Designing a minibinder against ornithine aminotransferase

The surface that the binder covered on this plant ornithine aminotransferase was made of an extended N-terminal segment, the helix following it, and neighbouring loops and strands. It mixed exposed hydrophobic side chains with backbone groups and positive charges. The binder was a helical protein of 92 residues.

Target sequence: MHKLSLDISQFYRSAQLGQELRHHLLKIQQQYPNYIREVQGRGLFNAVELNSKNLCPISAYDICLQLKERVLAKPTHDTIIRLTPPLSISLDELQEASKALSDVLEHDLPKMQKAKPEHVSPTSSNICDRCIE

Starting binder: SEAVEAIFRAESLEEILQRMASRANEIMEEEDLERGAEKYRELVEAGKKYMLLEALANFLGVALNFLRKNAESESQRELVEEMEDISWEALR

The two are predicted to dock like this:
Amino acid sequence: MHKLSLDISQFYRSAQLGQELRHHLLKIQQQYPNYIREVQGRGLFNAVELNSKNLCPISAYDICLQLKERVLAKPTHDTIIRLTPPLSISLDELQEASKALSDVLEHDLPKMQKAKPEHVSPTSSNICDRCIE
Amino acid sequence: SEAVEAIFRAESLEEILQRMASRANEIMEEEDLERGAEKYRELVEAGKKYMLLEALANFLGVALNFLRKNAESESQRELVEEMEDISWEALR
């Protein structure tokens, strides 16, 4: 029976979940060091910084769309994916979310790069903050 | 606020963590989302002042997800996004 009330045990739970998520993200970075520049985070606040040079023309927003929102992932700017899992998430669900990201990088990204024009427009705004959208 | 500042005058890590948890619970107990967000901001600023943001991140993430889940209007969702941004700025 989970309560919404926080106590010291939830402090350790948050730390555990964050550490496990970052462990998975670091393994993905080792597999795709050309796409993932840095894994960052503290507790439930986690982020992946992408190497935009190698992802061009694909942005963090495009990757988040491909994740199909089953992963609680939010693009910030063109280069950062924020990941803020709920305290109730299971370790299996964390692994599934991590695998979804890995699958997008391995299988979907090459197709997305071929399908999207390398340069959309020299005059486009390049606005990529999509937390509200 | 004086209540938030009192967290950081505790004499042990365990007491600090319990007080942080109490303040995070107050954020989630607020019926008015805007008041909850203001308490969230106060906790972030106090954590910056006392350099305890590492410990706070574990509670702030839970409180932020709660505020996000309960935001109903566009202005409330924008406020939650602001709280997320100040948290990331502080944790940098």
């Amino acid at each position: 029976m989970h309560k919404l009330s926080l106590d010291i045990s939830q402090f350790y739970r948050s730390a555990q979940l964050g550490q496990e998520l970052r462990h998975h993200l670091l393994k993905i970075q080792q597999q795709y060091p050309n796409y993932i520049r840095e894994v960052q985070g503290r507790g439930l606040f986690n982020a992946v910084e992408l190497n935009s040079k190698n992802l061009c023309p694909i942005s963090a927003y495009d990757i988040c769309l491909q994740l199909k929102e089953r992963v609680l992932a939010k693009p910030t700017h063109d280069t950062i994916i924020r990941l803020t899992p709920p305290l109730s998430i299971s370790l299996d669900e964390l692994q599934e979310a991590s695998k979804a990201l890995s699958d997008v990088l391995e299988h979907d990204l090459p197709k997305m790069q071929k399908a999207k024009p390398e340069h959309v427009s020299p005059t486009s705004s390049n606005i990529c903050d999509r937390c509200i959208e | 606020s004086e209540a938030v500042e009192a967290i950081f005058r505790a004499e042990s890590l365990e007491e600090i963590l319990q007080r942080m948890a109490s303040r995070a619970n107050e954020i989630m107990e607020e019926e008015d989302l805007e008041r909850g967000a203001e308490k969230y901001r106060e906790l972030v600023e106090a954590g910056k002042k006392y350099m305890l943001l590492e410990a706070l991140a574990n509670f702030l993430g839970v409180a932020l997800n709660f505020l996000r889940k309960n935001a109903e209007s566009e202005s409330q969702r924008e406020l939650v996004e602001e709280m997320e941004d100040i948290s990331w700025e502080a944790l940098r």

Nothing was tested at the bench: all structures and effects on binding came from a model. Each mutant was built on the best design so far, the current lead, and compared with it. Replacements always refer to the binder.

Mutant 1. As a result of N58F, F59W and R68W, predicted affinity was lost. Binder Asn58 had hydrogen-bonded to target Ser14 and Ala15, whereas Phe58 only packed against that helix and target Leu87. Trp59 kept target Leu6 but lost Phe11, and Trp68 found a new contact with target Lys74. The lost interactions may have outweighed the added bulk, but no single replacement could be blamed.

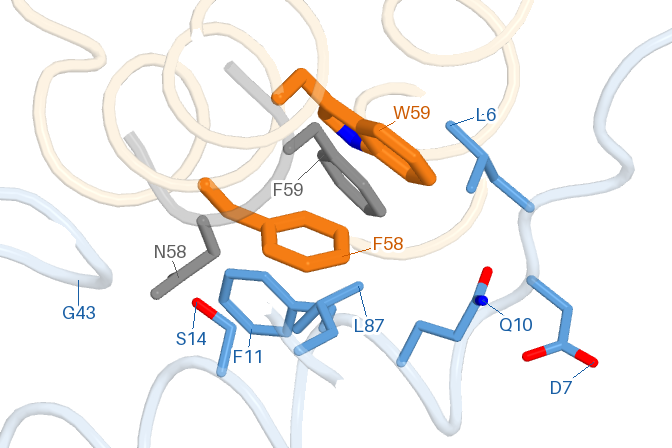
N58F and F59W near target Leu6, Phe11 and Ser14, with old side chains gray, new ones orange and target residues blue. Only one of the repeated predictions is pictured each time, with dashes for its possible hydrogen bonds; the discussion ignores those that don't recur across predictions.

Mutant 2. Q18R, N58Y and E84M were predicted to weaken binding. The mutant had no reliable docked structure, so its contacts could not be read. It removed both the Asn58 side chain and the salt bridges from binder Glu84 to target Lys74 and Arg82, and either loss might have mattered. The starting design remained the lead.

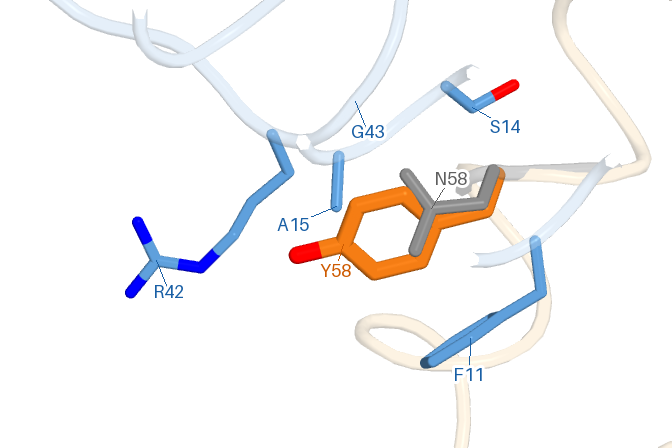
N58Y near target Phe11, Ser14 and Ala15.

Mutant 3. Modelling G61Y suggested better binding. Gly61, in the binder's fourth helix, had only grazed target Leu44 and Phe45. Tyrosine packed against both, reached target Leu87 and hydrogen-bonded to the backbone of Pro85. It probably filled an empty hydrophobic space while supplying a polar tip for the backbone. This mutant became the current lead.

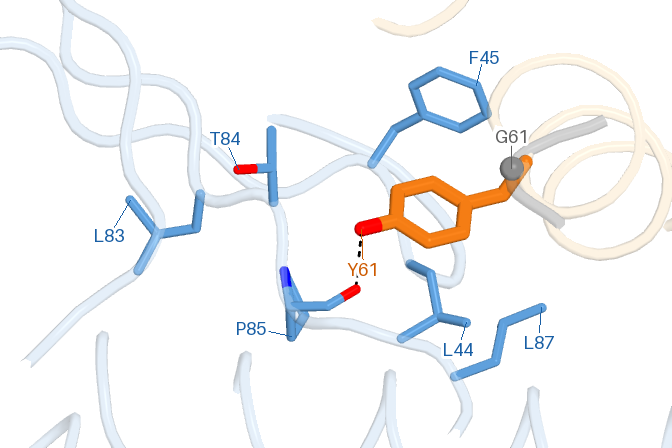
G61Y among target Leu44, Phe45, Pro85 and Leu87.

Mutant 4. With N25E, predicted affinity fell far below that of the current lead. Asn25, in the binder's second helix, had packed against target Ser5 and Leu6 and hydrogen-bonded to the Leu6 backbone. Glutamate kept only the Leu6 packing. An amide can donate a hydrogen bond and a carboxylate cannot, which may explain the cost.

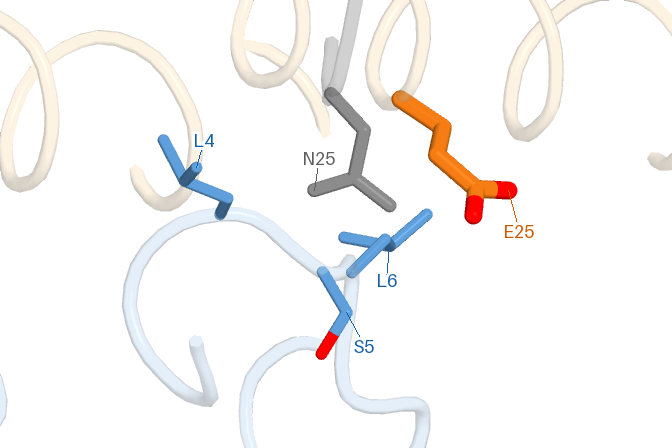
N25E beside target Leu4, Ser5 and Leu6.

Mutant 5. As a result of A24I, N58A and W88Y, predicted affinity was neither clearly gained nor lost. Ile24 made no lasting contact. Ala58 gave up a hydrogen bond to the backbone of target Leu44 but packed against Phe11 and Ser14. Tyr88 kept most of the tryptophan's partners, losing target Ala47 and adding a bond to the Leu83 backbone. Gains and losses may have cancelled, and the lead stayed.

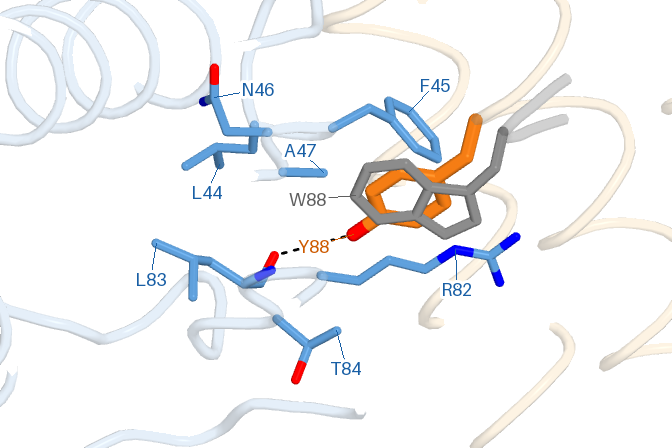
W88Y near target Phe45, Asn46, Arg82 and Leu83.

Mutant 6. N65Q with W88F was predicted to strengthen binding. Phe88, in the binder's fifth helix, retained the tryptophan's contacts with target Phe45, Asn46, Ala47 and Arg82 and added Thr84, which binder Tyr61 now touched too. Position 65 went from brushing target Leu87 to no persistent contact. The smaller ring may have fitted better, although its effect was not isolated. Both replacements were carried forward.

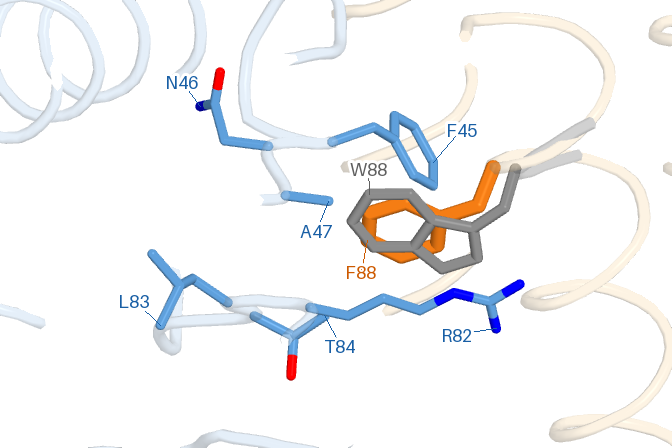
W88F among target Phe45, Asn46, Arg82 and Thr84.

Mutant 7. Modelling S87T suggested poorer binding. Serine and threonine at this binder position both packed against target Phe45, so the contacts did not explain the loss. Serine was kept.

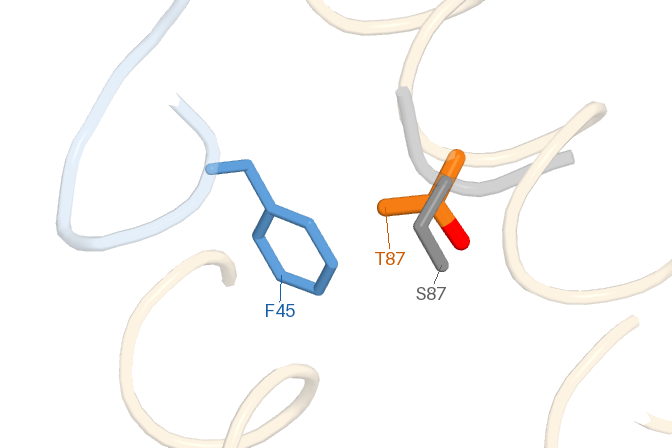
S87T beside target Phe45.

Mutant 8. With N58A alone, predicted affinity roughly matched that of the current lead. Asparagine had packed against target Ser14 and Ala15 and hydrogen-bonded to Ser14. Alanine packed against target Phe11 and bonded to Ser14 through its own backbone. The amide therefore seemed dispensable, but the lead did not change.

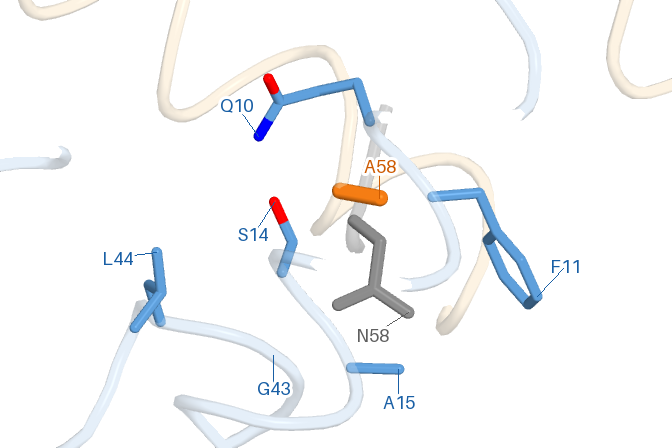
N58A near target Phe11, Ser14 and Ala15.

Mutant 9. As a result of A57G, predicted affinity was lost. Binder Ala57 had packed against target Arg42, while glycine only skimmed the loop from Arg42 to Phe45. In this lead, losing the methyl group may have cost packing, and glycine also tends to destabilize helices. Alanine was retained.

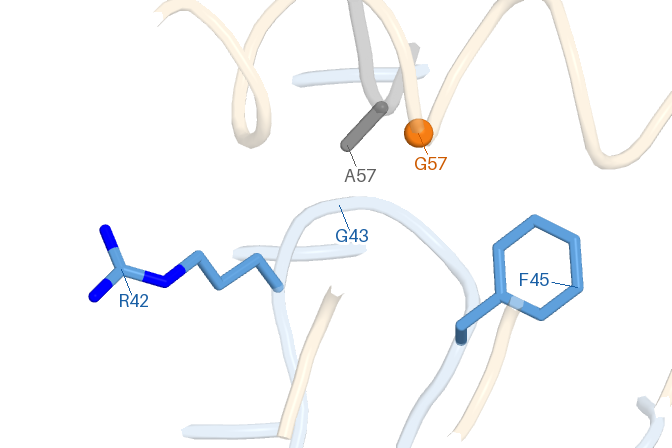
A57G against target Arg42, Gly43 and Phe45.

Mutant 10. A24L was predicted to strengthen binding. Binder Ala24 had no regular partner, but leucine reached target Leu6. Binder Ala21 and Met28 also gained contacts, with target Leu6 and Leu4 respectively. Better hydrophobic cover of the N-terminal segment apparently outweighed the loss of a salt bridge between binder Glu54 and target Arg42. This mutant became the current lead.

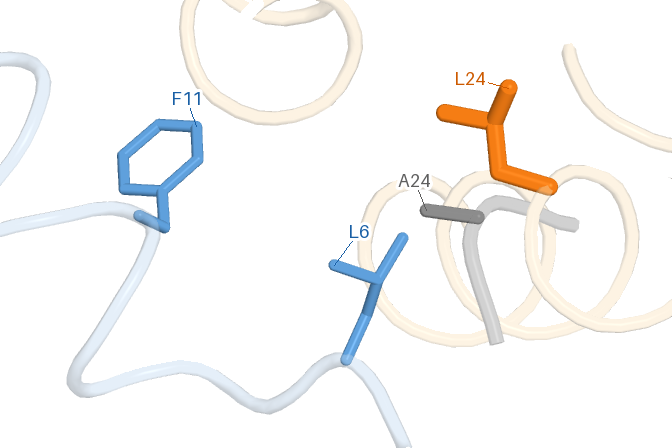
A24L near target Leu6 and Phe11.

Mutant 11. Modelling S87T on the new lead again suggested poorer binding. The contact with target Phe45 persisted, and binder Val62 even gained one with target Leu4. The contacts gave no reason for the decline, and the lead stayed.

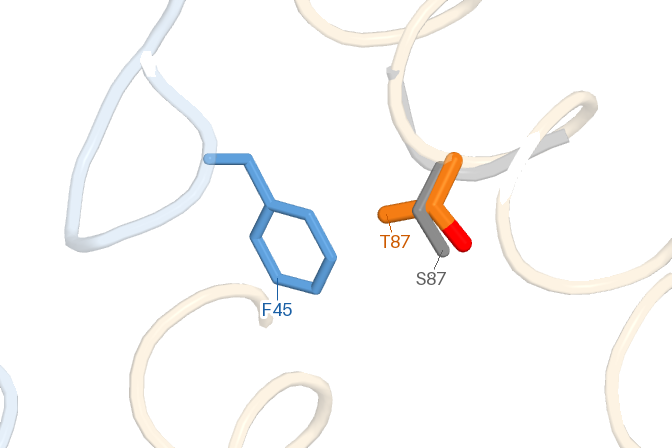
S87T next to target Phe45.

Mutant 12. With A57I, Y61I and L91H, predicted affinity dropped far below that of the current lead, and no trustworthy complex was obtained. All three original residues had packed against target Phe45, and Tyr61 had also bonded to the backbone of target Pro85. Disturbing that cluster on several sides was a plausible cause, though the replacements could not be separated.

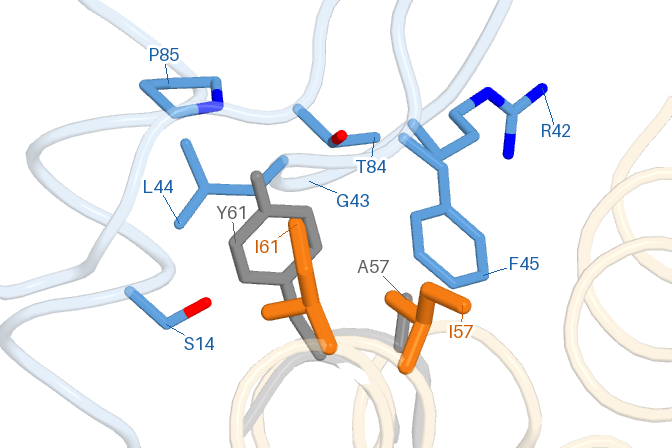
Y61I and A57I near target Arg42, Leu44, Phe45 and Pro85.

Mutant 13. As a result of F66Y, predicted affinity was essentially unchanged. Either ring packed against target Leu4, and the added hydroxyl found no partner on the target. The binder kept Phe66.

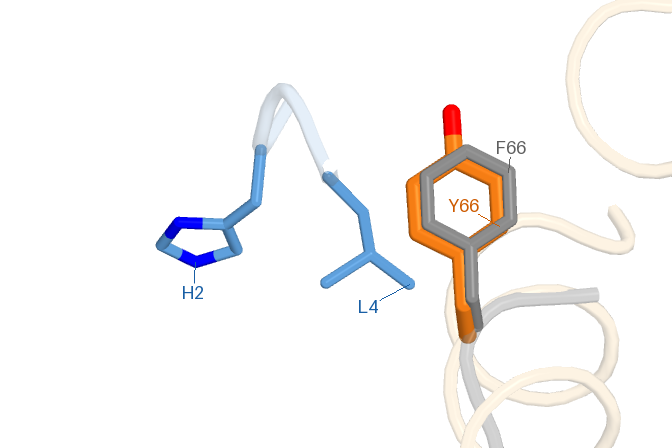
F66Y near target His2 and Leu4.

Mutant 14. Y61H was predicted to weaken binding greatly. Histidine preserved the hydrogen bond to the target Pro85 backbone and the packing against Leu44, Phe45 and Thr84, but no longer reached Leu87. The hydrogen bond was thus not enough, and the larger, more hydrophobic ring of tyrosine probably supplied much of this position's value.

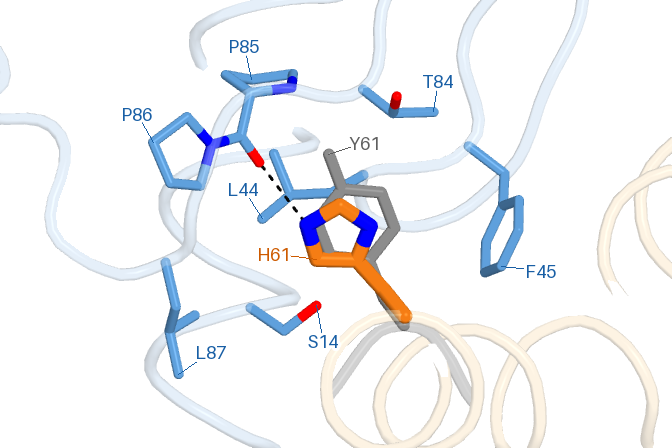
Y61H among target Leu44, Phe45, Thr84, Pro85 and Leu87.

Mutant 15. Modelling A57V, V62I and A63G suggested much poorer binding. Val57 added target Arg42 to its Phe45 contact. Ile62 left target Leu6 and picked up Phe11 and Ser14, while Gly63 hardly met the target. Binder Ala21 and Leu24 switched from target Leu6 to Leu4. The contacts singled out no cause, although two β-branched replacements and a glycine might have strained the fourth helix.

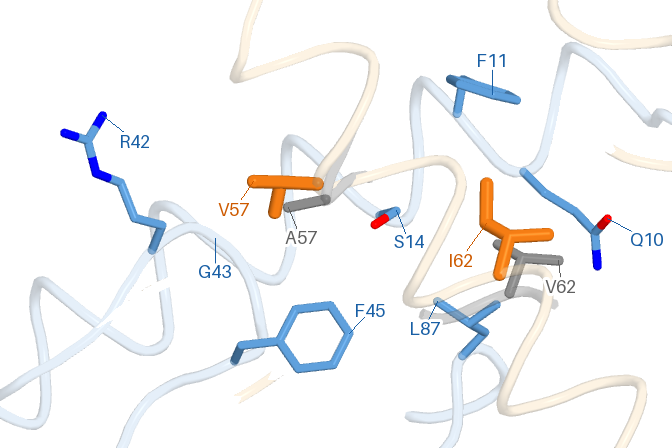
V62I and A57V near target Phe11, Arg42, Phe45 and Leu87.

Mutant 16. With A57G, N58A and S87T together, predicted affinity rose above that of the current lead. Local contacts changed little: Gly57 lost its packing against target Phe45, while Ala58 and Thr87 kept their predecessors' partners. Farther away, target Leu6 moved from binder Ala21 and Leu24 to Glu14 and Leu17, and binder Leu13 gained target Phe11. Each replacement had been neutral or harmful when tried alone, so the benefit seemed to depend on context. Smaller residues at 57 and 58 may have let the helix settle differently, but the contacts did not establish this. All three were carried forward.

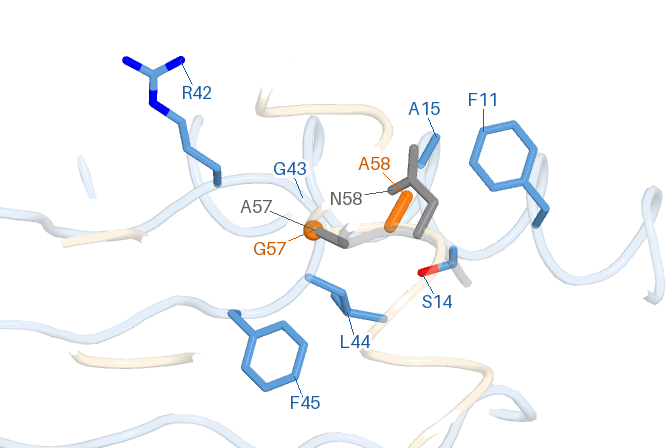
N58A and A57G near target Phe11, Ser14, Arg42 and Phe45.

Mutant 17. As a result of V62I and L91E, much predicted affinity was lost. Ile62 exchanged target Gln10 for Leu6, and binder Glu14 and Leu17 lost their hold on that leucine. Glu91 still lay against target Arg42 and Phe45 but formed no salt bridge. Either crowding at 62 or a charge beside the aromatic ring could have been responsible.

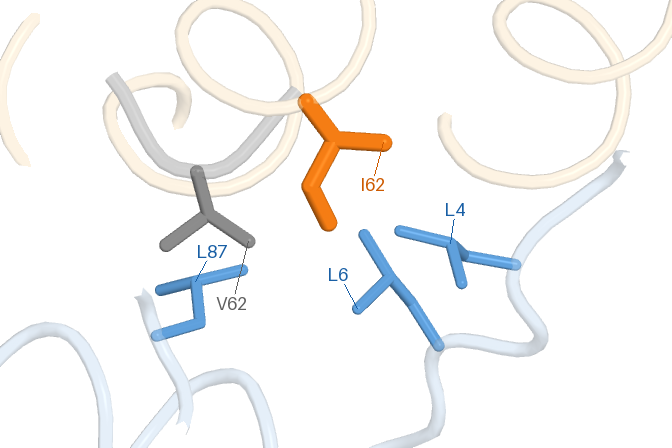
V62I near target Leu4, Leu6 and Leu87, with the old binder laid onto the new pose.

Mutant 18. L24Y was predicted to weaken binding sharply. Binder Leu24 had packed against target Leu4, whereas tyrosine made only glancing contact with Leu6. The binder shifted on the target, and its Leu13, Glu14 and Leu17 lost contacts with target Phe11 or Leu6. The rigid ring was probably too bulky for a site that suited leucine.

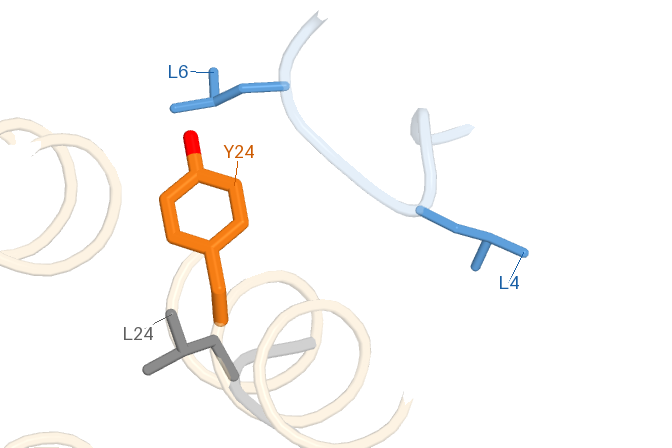
L24Y near target Leu4 and Leu6.

The best design overall was mutant 16, carrying A24L, A57G, N58A, G61Y, N65Q, S87T and W88F. It was predicted to bind far better than the starting design, with a confidently modelled interface.

Final binder: SEAVEAIFRAESLEEILQRMASRLNEIMEEEDLERGAEKYRELVEAGKKYMLLEALGAFLYVALQFLRKNAESESQRELVEEMEDITFEALR

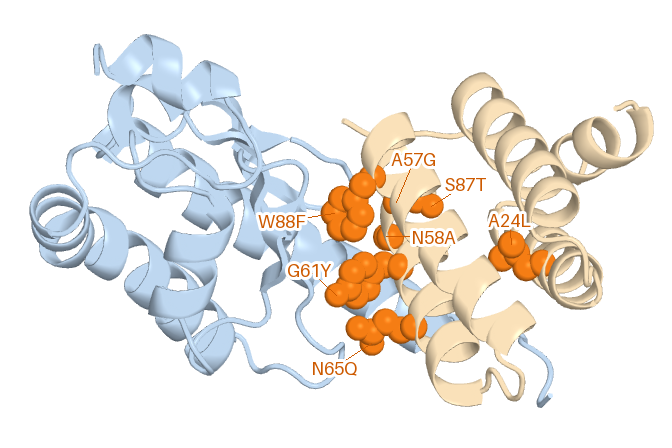
The whole final complex, with the target pale blue, the binder pale orange and side chains that differ from the start as orange spheres.

For this target, the predictions favored hydrophobic cover of two regions, reinforced by hydrogen bonds to the target backbone. Around target Phe45, they favored tyrosine at binder position 61, spanning Leu44 to Leu87 and bonding to Pro85. Binder Leu60, Leu64, Phe88 and Leu91 completed that cluster, with Asp85 and Glu89 pairing with target Arg82 at its edge. Along target Leu4, Leu6 and Phe11, they favored leucine at binder position 24 and an amide at 25, with Leu17, Phe59 and Phe66 providing further packing.

The predictions argued against histidine at binder position 61, glutamate at 25 and tyrosine at 24. Aromatics at 58, β-branched residues at 57, isoleucine at 62 and polar residues at 91 appeared only in losing combinations, which made them weaker warnings. Gly57 and Thr87 were favored only together and alongside Ala58, and not as single replacements.